The target was a YkuK family protein from Bacillaceae, with a ribonuclease H-like fold. Its site was a stretch of beta sheet and an adjoining loop.

Target sequence: MDNDLLFYNTTADEMTFEDVFTHLVQFIKSDPQNFYRMAIGTDSQVHPHGTKFITSIHLHRIGKGVWGCLKKEIIPRRITSLKEKIYLETMYSQEVAAQFTEDHITRLIELLIPHADHGADLAFEVHLDIGKKGKTKYLIDEMTEQILAIGLQPKIKPNSYAASSYANKYTK

The starting design was a 70-residue minibinder: MSEELQEDFALFIKLVLRSQGIDPDDYYFVFDEDKQEFLIKFNDDDEDDDPAFIVEFDEEENGLQIKILN

The two are predicted to dock like this:
């Protein structure tokens, strides 16, 4: 398909990224006096004739609920190597995270700034849950080296800090 | 919800649990067709049947809201 970033959930079948962003804005607008955590991550499942990767974008209204959507990728072979699965999961998460421009993030934060004295804030995370398993945490270092080797600066962070630093920059 | 969508959202729920510091490998998931909810149970406690978490899929005015209870 021409649109590689078609997202879906139980109420919407085919969303562009801009459709997803509109939903994120609406979710915050419906209750802006909250702490929000947005997270992007990928998980996978091996099937007899392929491997399914599910990348999620979810926006957690802390203490209340979650809005979320999925992007599915199917590779027509069985990927059983843990190293290869983690590489692809990380790559798919990075591809989705890259859809969020600085302007997107600013527009979300601007919805919350008027309510900051009532606890409104946004944390934005890309989850590379490799380190929690112990046996795969060195794979983050290897993938970071590969990105550096082609001359780019990786901004892969463990699951809790990147968006908090970004939000603090804008809320002060 | 179709079986395919149930499988996709089971993976989604695992990602949400991980984001909250919960290891989904400690649990198994059962989809309740009558209530259209996931029941998330400890691997060790399947005989007790009380779920550790219940995942509801609610519609709000402008779309989907997912609630993870308990």
């Amino acid at each position: 398909m021409d649109n590689d970033l078609l997202f879906y959930n139980t109420t919407a079948d085919e969303m562009t990224f801009e459709d997803v962003f509109t939903h994120l804005v609406q979710f915050i607008k419906s209750d802006p006096q909250n702490f929000y955590r947005m997270a992007i991550g990928t998980d996978s499942q091996v099937h007899p004739h392929g491997t399914k990767f599910i990348t999620s974008i979810h926006l957690h209204r802390i203490g209340k609920g979650v809005w979320g959507c999925l992007k599915k990728e199917i590779i027509p072979r069985r990927i059983t190597s843990l190293k290869e699965k983690i590489y692809l999961e990380t790559m798919y998460s990075q591809e989705v995270a890259a859809q969020f421009t600085e302007d997107h993030i600013t527009r979300l934060i601007e919805l919350l700034i008027p309510h900051a004295d009532h606890g409104a804030d946004l944390a934005f995370e890309v989850h590379l849950d490799i380190g929690k398993k112990g046996k795969t945490k060195y794979l983050i270092d290897e993938m970071t080296e590969q990105i550096l080797a082609i001359g780019l600066q990786p901004k892969i962070k463990p699951n809790s800090y990147a968006a908090s630093s970004y939000a603090n920059k804008y809320t002060k | 919800m179709s079986e395919e969508l149930q499988e996709d959202f089971a993976l989604f729920i695992k990602l949400v649990l991980r984001s909250q510091g919960i290891d989904p490998d400690d649990y198994y998931f059962v989809f309740d067709e009558d209530k259209q909810e996931f029941l998330i149970k400890f691997n060790d406690d399947d005989e007790d049947d009380d779920p550790a978490f219940i995942v509801e899929f609610d519609e709000e005015e402008n779309g989907l809201q997912i609630k993870i209870l308990n």

The binder's first helix lay across the sheet, from target Lys52 and Lys72 at one end to His58 and His60 at the other, while its fourth strand paired with the target backbone at Val66. All structures and binding outcomes here were computed, and none was measured.

The first mutant changed binder Phe12 to Tyr, mid-helix, where the ring rested against target Ser56, His58, Gly68 and Leu70. Our model estimated that binding was essentially unchanged. Tyrosine kept the same neighbours, suggesting that the site had room for a hydroxyl. The starting design remained the current lead.

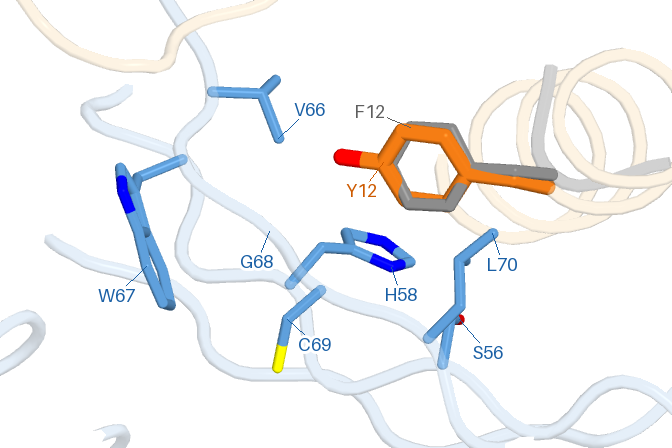
Binder Phe12 to Tyr near target Ser56, His58, Gly68 and Leu70, with the old side chain gray, the new one orange and target residues blue. The close-ups each come from a single predicted structure, whose polar contacts are dashed; some don't hold up in repeat predictions, and the text doesn't count them.

Binder Asn62 to Gly altered a fourth-strand residue that only grazed target His23 and Gln26. It was expected to leave binding about as it was. The glycine backbone hydrogen-bonded to target Thr11, and that of binder Glu61 to target Trp67, but with no evident net benefit, and the change was not kept.

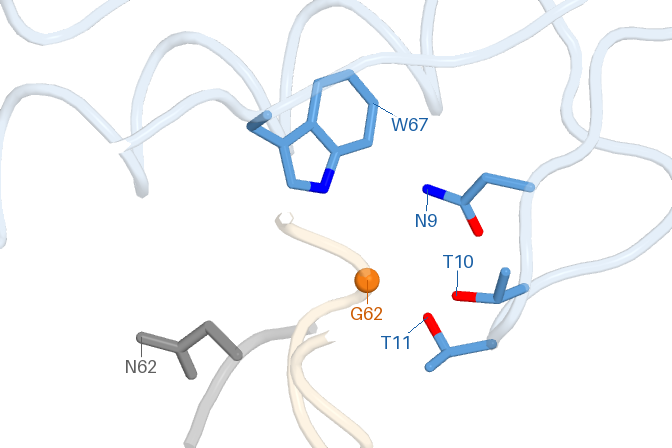
Binder Asn62 to Gly near target Asn9, Thr10, Thr11 and Trp67, with the old binder superposed on the new pose.

Binder Glu61 to Asp shortened a loop residue that had no stable contact with the target. This mutant was predicted to bind more tightly and became the current lead. Asp61 found no steady partner either, and binder Gln20 lost its hydrogen bond to target His60, so the contacts did not explain the gain.

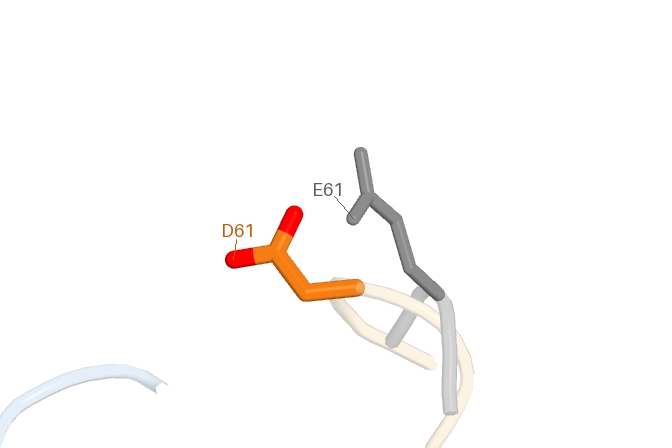
Binder Glu61 to Asp, with no target residue near enough to draw.

The next mutant combined binder Phe9 to Arg with Leu15 to Ser, both in the helix. Phe9 had leaned on target Asn9, Thr10 and Leu70, and Leu15 on Gly41, Thr42 and Asp43. The current lead came out as by far the better predicted binder. The pose shifted, Arg9 only brushed target Thr10, and Ser15 hydrogen-bonded to target His58, which binder Ser19 released. Polar side chains probably replaced the hydrophobic packing poorly, though neither change was tested alone.

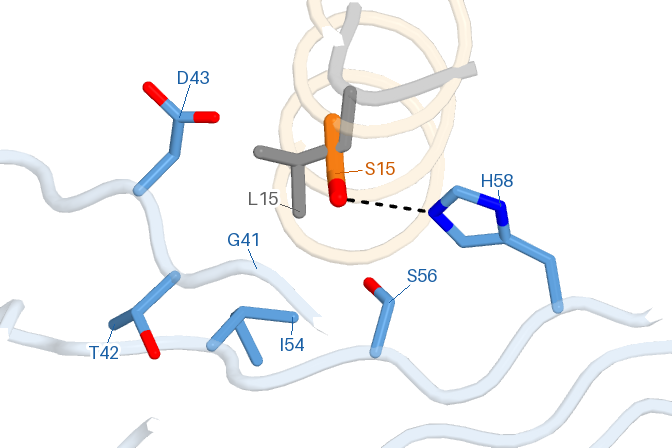
Binder Leu15 to Ser near target Gly41, Thr42, Asp43 and His58.

Binder Ile66 to Met and Lys67 to Tyr came together in the fourth strand. Ile66 had both packed against target Val66 and paired with its backbone, while Lys67 skimmed target Lys64. Our model estimated that the pair diminished binding. In a shifted pose, Met66 still touched Val66 but lost the backbone bond, and Tyr67 had no lasting contact. Disturbed strand pairing was a plausible cause.

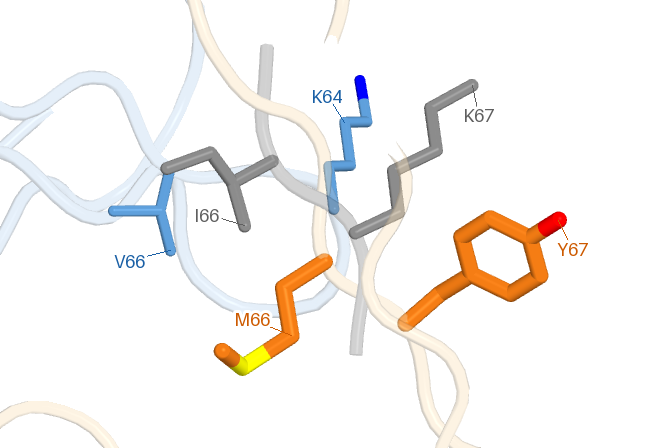
Binder Ile66 to Met and Lys67 to Tyr beside target Lys64 and Val66.

Binder Glu4 to Asp was then paired with Asn62 to Gly. Glu4, early in the helix, had formed a salt bridge with target Lys72, and Asn62 now had no steady partner. The pair was expected to improve binding, and both changes joined Asp61 in the current lead. The binder settled differently, with Asp4 bridging target Lys52 and Lys72 and the Gly62 backbone bonding to target Thr11. Binder Glu7 also reached target Gln45 and His47, and Phe9 reached target Tyr8, although binder Leu5 lost its packing. The shorter acid and more flexible backbone may have worked together, since Gly62 alone had been neutral in the starting design.

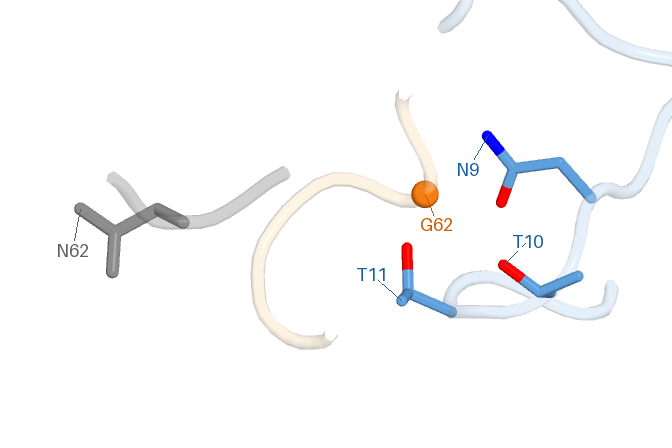
Binder Asn62 to Gly near target Asn9, Thr10 and Thr11, with the old binder superposed on the new pose.

Binder Met1 to His replaced a terminal residue in glancing contact with target Thr10. The mutant was predicted to bind more weakly than the current lead. His1 held no stable contact, and binder Asp61, which by now engaged the target, lost its backbone bond to Asn9 and its packing against Trp67. How the terminus affected that loop was unclear.

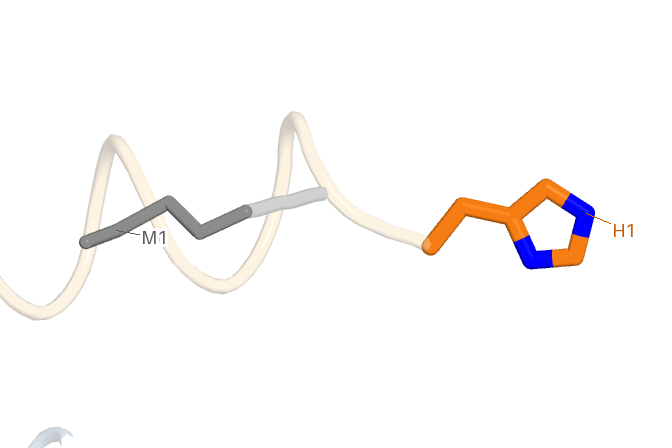
Binder Met1 to His, with the old binder superposed on the new pose and no target residue near enough to draw.

Binder Asp8 to Trp came with Glu60 to His. From the helix, Asp8 had bridged target Lys52 and Lys72, hydrogen-bonded to Tyr8 and touched Ile54, whereas Glu60, in a loop, scarcely reached target Thr11. The current lead was predicted to bind far better. The mutant could not be placed reliably, so its contacts were unknown. A bulky ring displacing an acid between lysines seemed the likelier cause, but His60 could have contributed.

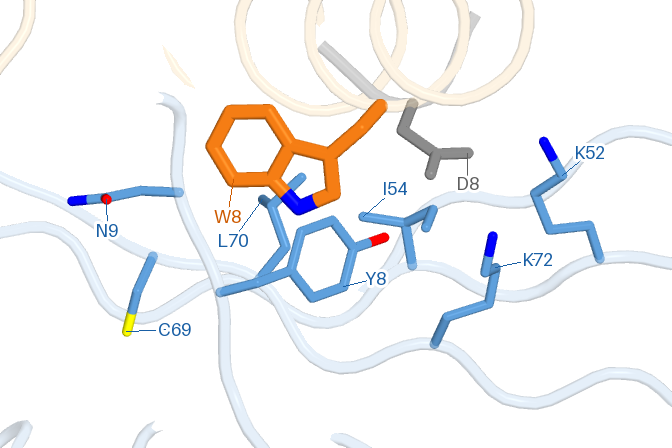
Binder Asp8 to Trp, superposed on the earlier pose, near target Tyr8, Lys52, Ile54 and Lys72.

Another mutant changed binder Asp4 to Met and Asp61 to Asn. Asp4 had paired with target Lys52 and Lys72, and the Asp61 backbone had bonded to target Asn9, Thr11 and Trp67. Our model estimated that binding fell sharply. Met4 hardly met the lysines, Asn61 retained only the Trp67 bond, and binder Glu7 let go of target Gln45 and His47. Both helix and loop appeared to loosen, and their shares of the loss could not be separated.

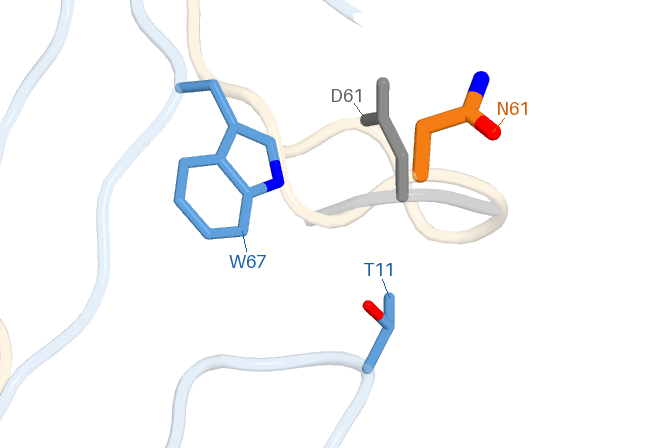
Binder Asp61 to Asn beside target Thr11 and Trp67.

Binder Gly62 to Asn restored the original residue where the glycine backbone had bonded to target Thr11. This was expected to weaken binding. The pose moved, Asn62 engaged target His23, Gln26 and Phe27, and binder Asp61 lost its bonds to target Asn9 and Thr11. Glycine therefore mattered in this background, despite its earlier neutrality, perhaps by letting the Asp61 turn fit against the target loop.

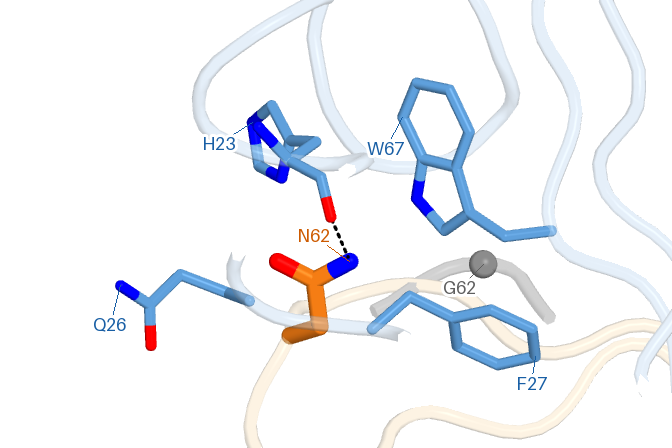
Binder Gly62 to Asn near target His23, Gln26, Phe27 and Trp67, with the old binder superposed on the new pose.

Binder Leu5 to Pro and Leu15 to Ser both fell in the helix, where Leu5 lightly touched target Tyr8 and Leu15 covered Gly41, Thr42 and Asp43. The mutant was predicted to bind far more weakly. Pro5 made no steady contact, and Ser15 again took target His58 from binder Ser19. Proline may have strained the helix, while serine was probably too small to cover the sheet. Both Ser15 mutants fared badly, but each carried another change.

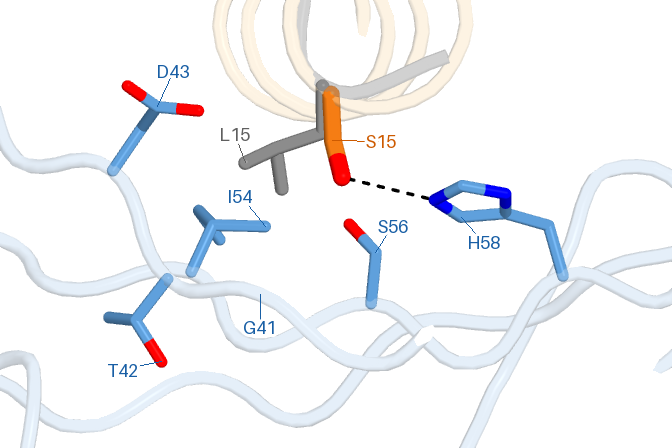
Binder Leu15 to Ser among target Gly41, Thr42, Asp43, Ile54, Ser56 and His58.

Binder Glu7 to Asn was combined with Leu64 to Phe. Glu7 had engaged target Gln45, His47 and Lys52 from the helix, and Leu64 had paired with target Val66 from the fourth strand. The predictions left the current lead much the better binder. Phe64 preserved the backbone bond and packing, but Asn7 merely grazed Lys52, and binder Leu11 lifted off target Asp43 and Ser44. That suggested, without proving, that glutamate's reach and charge were the main loss.

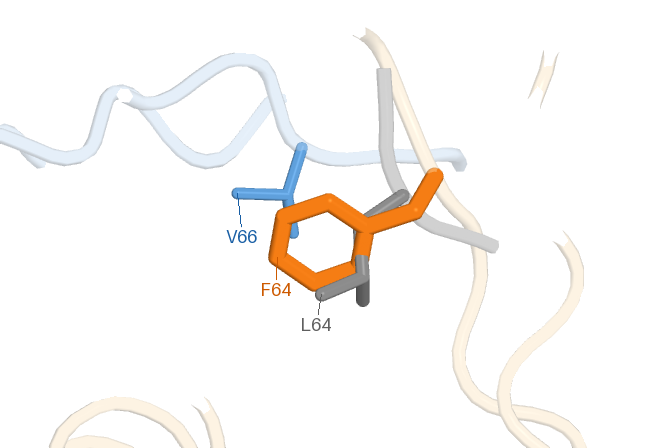
Binder Leu64 to Phe beside target Val66.

Binder Phe12 to Tyr returned alongside Lys41 to His. Phe12 still lay on target Ser56, His58, Gly68 and Leu70, while Lys41, in the second strand, had no stable target contact. Our model estimated that the pair boosted binding, and this mutant became the current lead. Tyr12 kept the packing and added a hydrogen bond to the Gly68 backbone, while His41 remained unengaged. That bond was an attractive explanation, but Tyr12 alone had been neutral in the starting design, so an indirect effect of His41 remained possible.

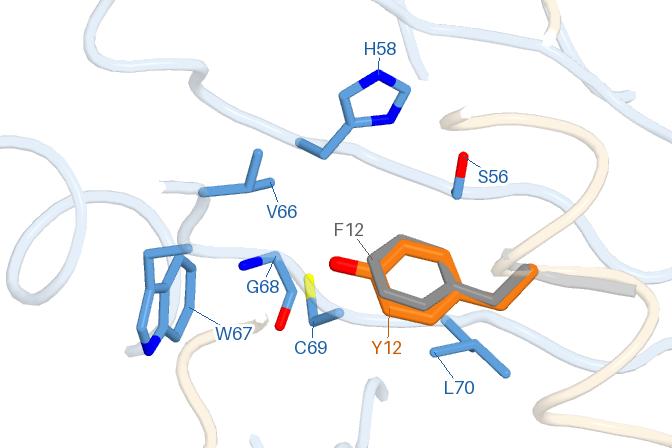
Binder Phe12 to Tyr near target Ser56, His58 and Val66 through Leu70.

Binder Leu11 to Pro and Tyr12 to Glu altered neighbours in mid-helix. Leu11 had rested on target Asp43, Ser44 and Ile54, and Tyr12 on the patch around target Gly68. The changes were expected to weaken binding greatly, and no dependable pose emerged. Proline probably disrupted the helix, and glutamate would have put a charge where a ring had been packed.

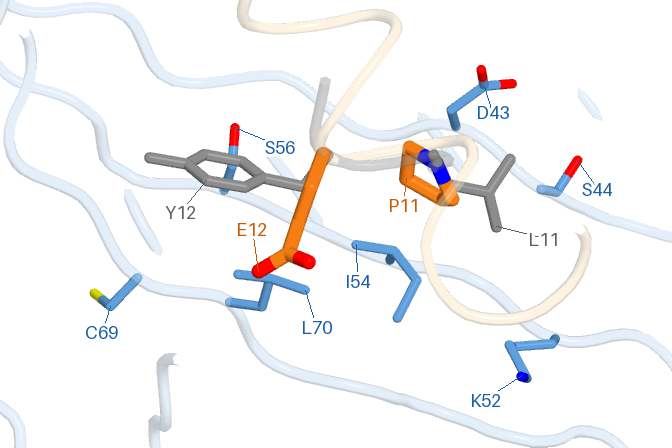
Binder Leu11 to Pro and Tyr12 to Glu, superposed on the earlier pose, near target Asp43, Ser44, Ile54, Ser56 and Leu70.

Binder Phe9 to Thr came with Val16 to Lys. Along the helix, Phe9 had nestled against target Tyr8, Asn9, Thr10 and Leu70, and Val16 against His58. This mutant was predicted to bind much more weakly, and its position on the target was uncertain. Threonine likely could not fill the ring's space, and lysine may have been costly to bury. Either could have been responsible.

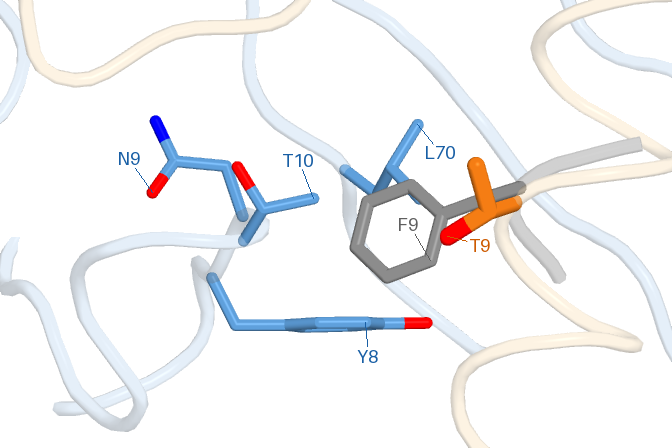
Binder Phe9 to Thr near target Tyr8, Asn9, Thr10 and Leu70.

Binder Asp8 to Leu changed only the helix residue that met target Tyr8, Lys52, Ile54 and Lys72. The current lead was computed to be far the stronger binder, and the mutant had no reliable placement. Leucine branches like aspartate but cannot make its salt bridges or side-chain hydrogen bonds, which suggested that this spot needed the carboxylate.

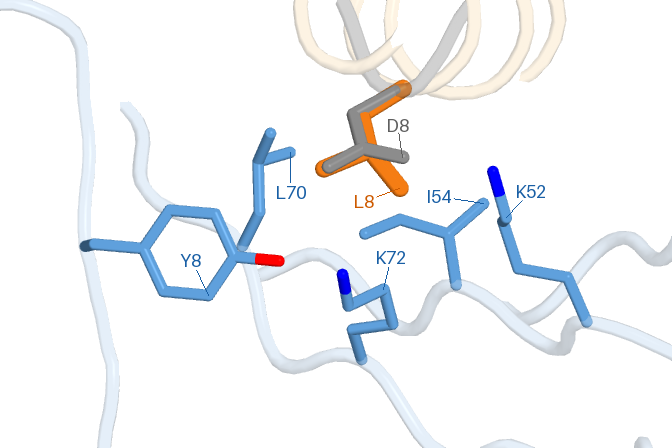
Binder Asp8 to Leu near target Tyr8, Lys52, Ile54, Leu70 and Lys72.

The best design overall carried Glu4 to Asp, Phe12 to Tyr, Lys41 to His, Glu61 to Asp and Asn62 to Gly. It was predicted to bind far better than the start, with a confidently modelled interface.

Final sequence: MSEDLQEDFALYIKLVLRSQGIDPDDYYFVFDEDKQEFLIHFNDDDEDDDPAFIVEFDEEDGGLQIKILN

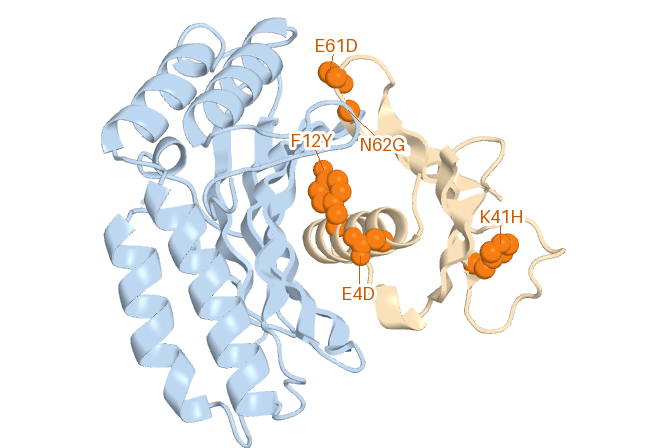
The final complex, with the target pale blue, the binder pale orange and side chains that differ from the start as orange spheres.

Against this target, the predictions favored a helix with an acidic beginning and a hydrophobic middle. Binder Asp4, Glu7 and Asp8 answered the patch around target Lys52 and Lys72, with the clearest evidence for Asp8. Binder Phe9, Leu11, Leu15 and Val16 supplied nonpolar packing around an aromatic residue at position 12, where tyrosine could also bond to the target backbone. Beside the helix, they favored binder Asp61 and Gly62 against the target loop at Asn9 to Thr11, and a fourth strand paired with target Val66. They disfavored neutralizing the interface acids, restoring Asn62 once the turn was engaged, and histidine at position 1. Judging from paired changes, they also disfavored proline in the helix and small polar or charged side chains on its hydrophobic face.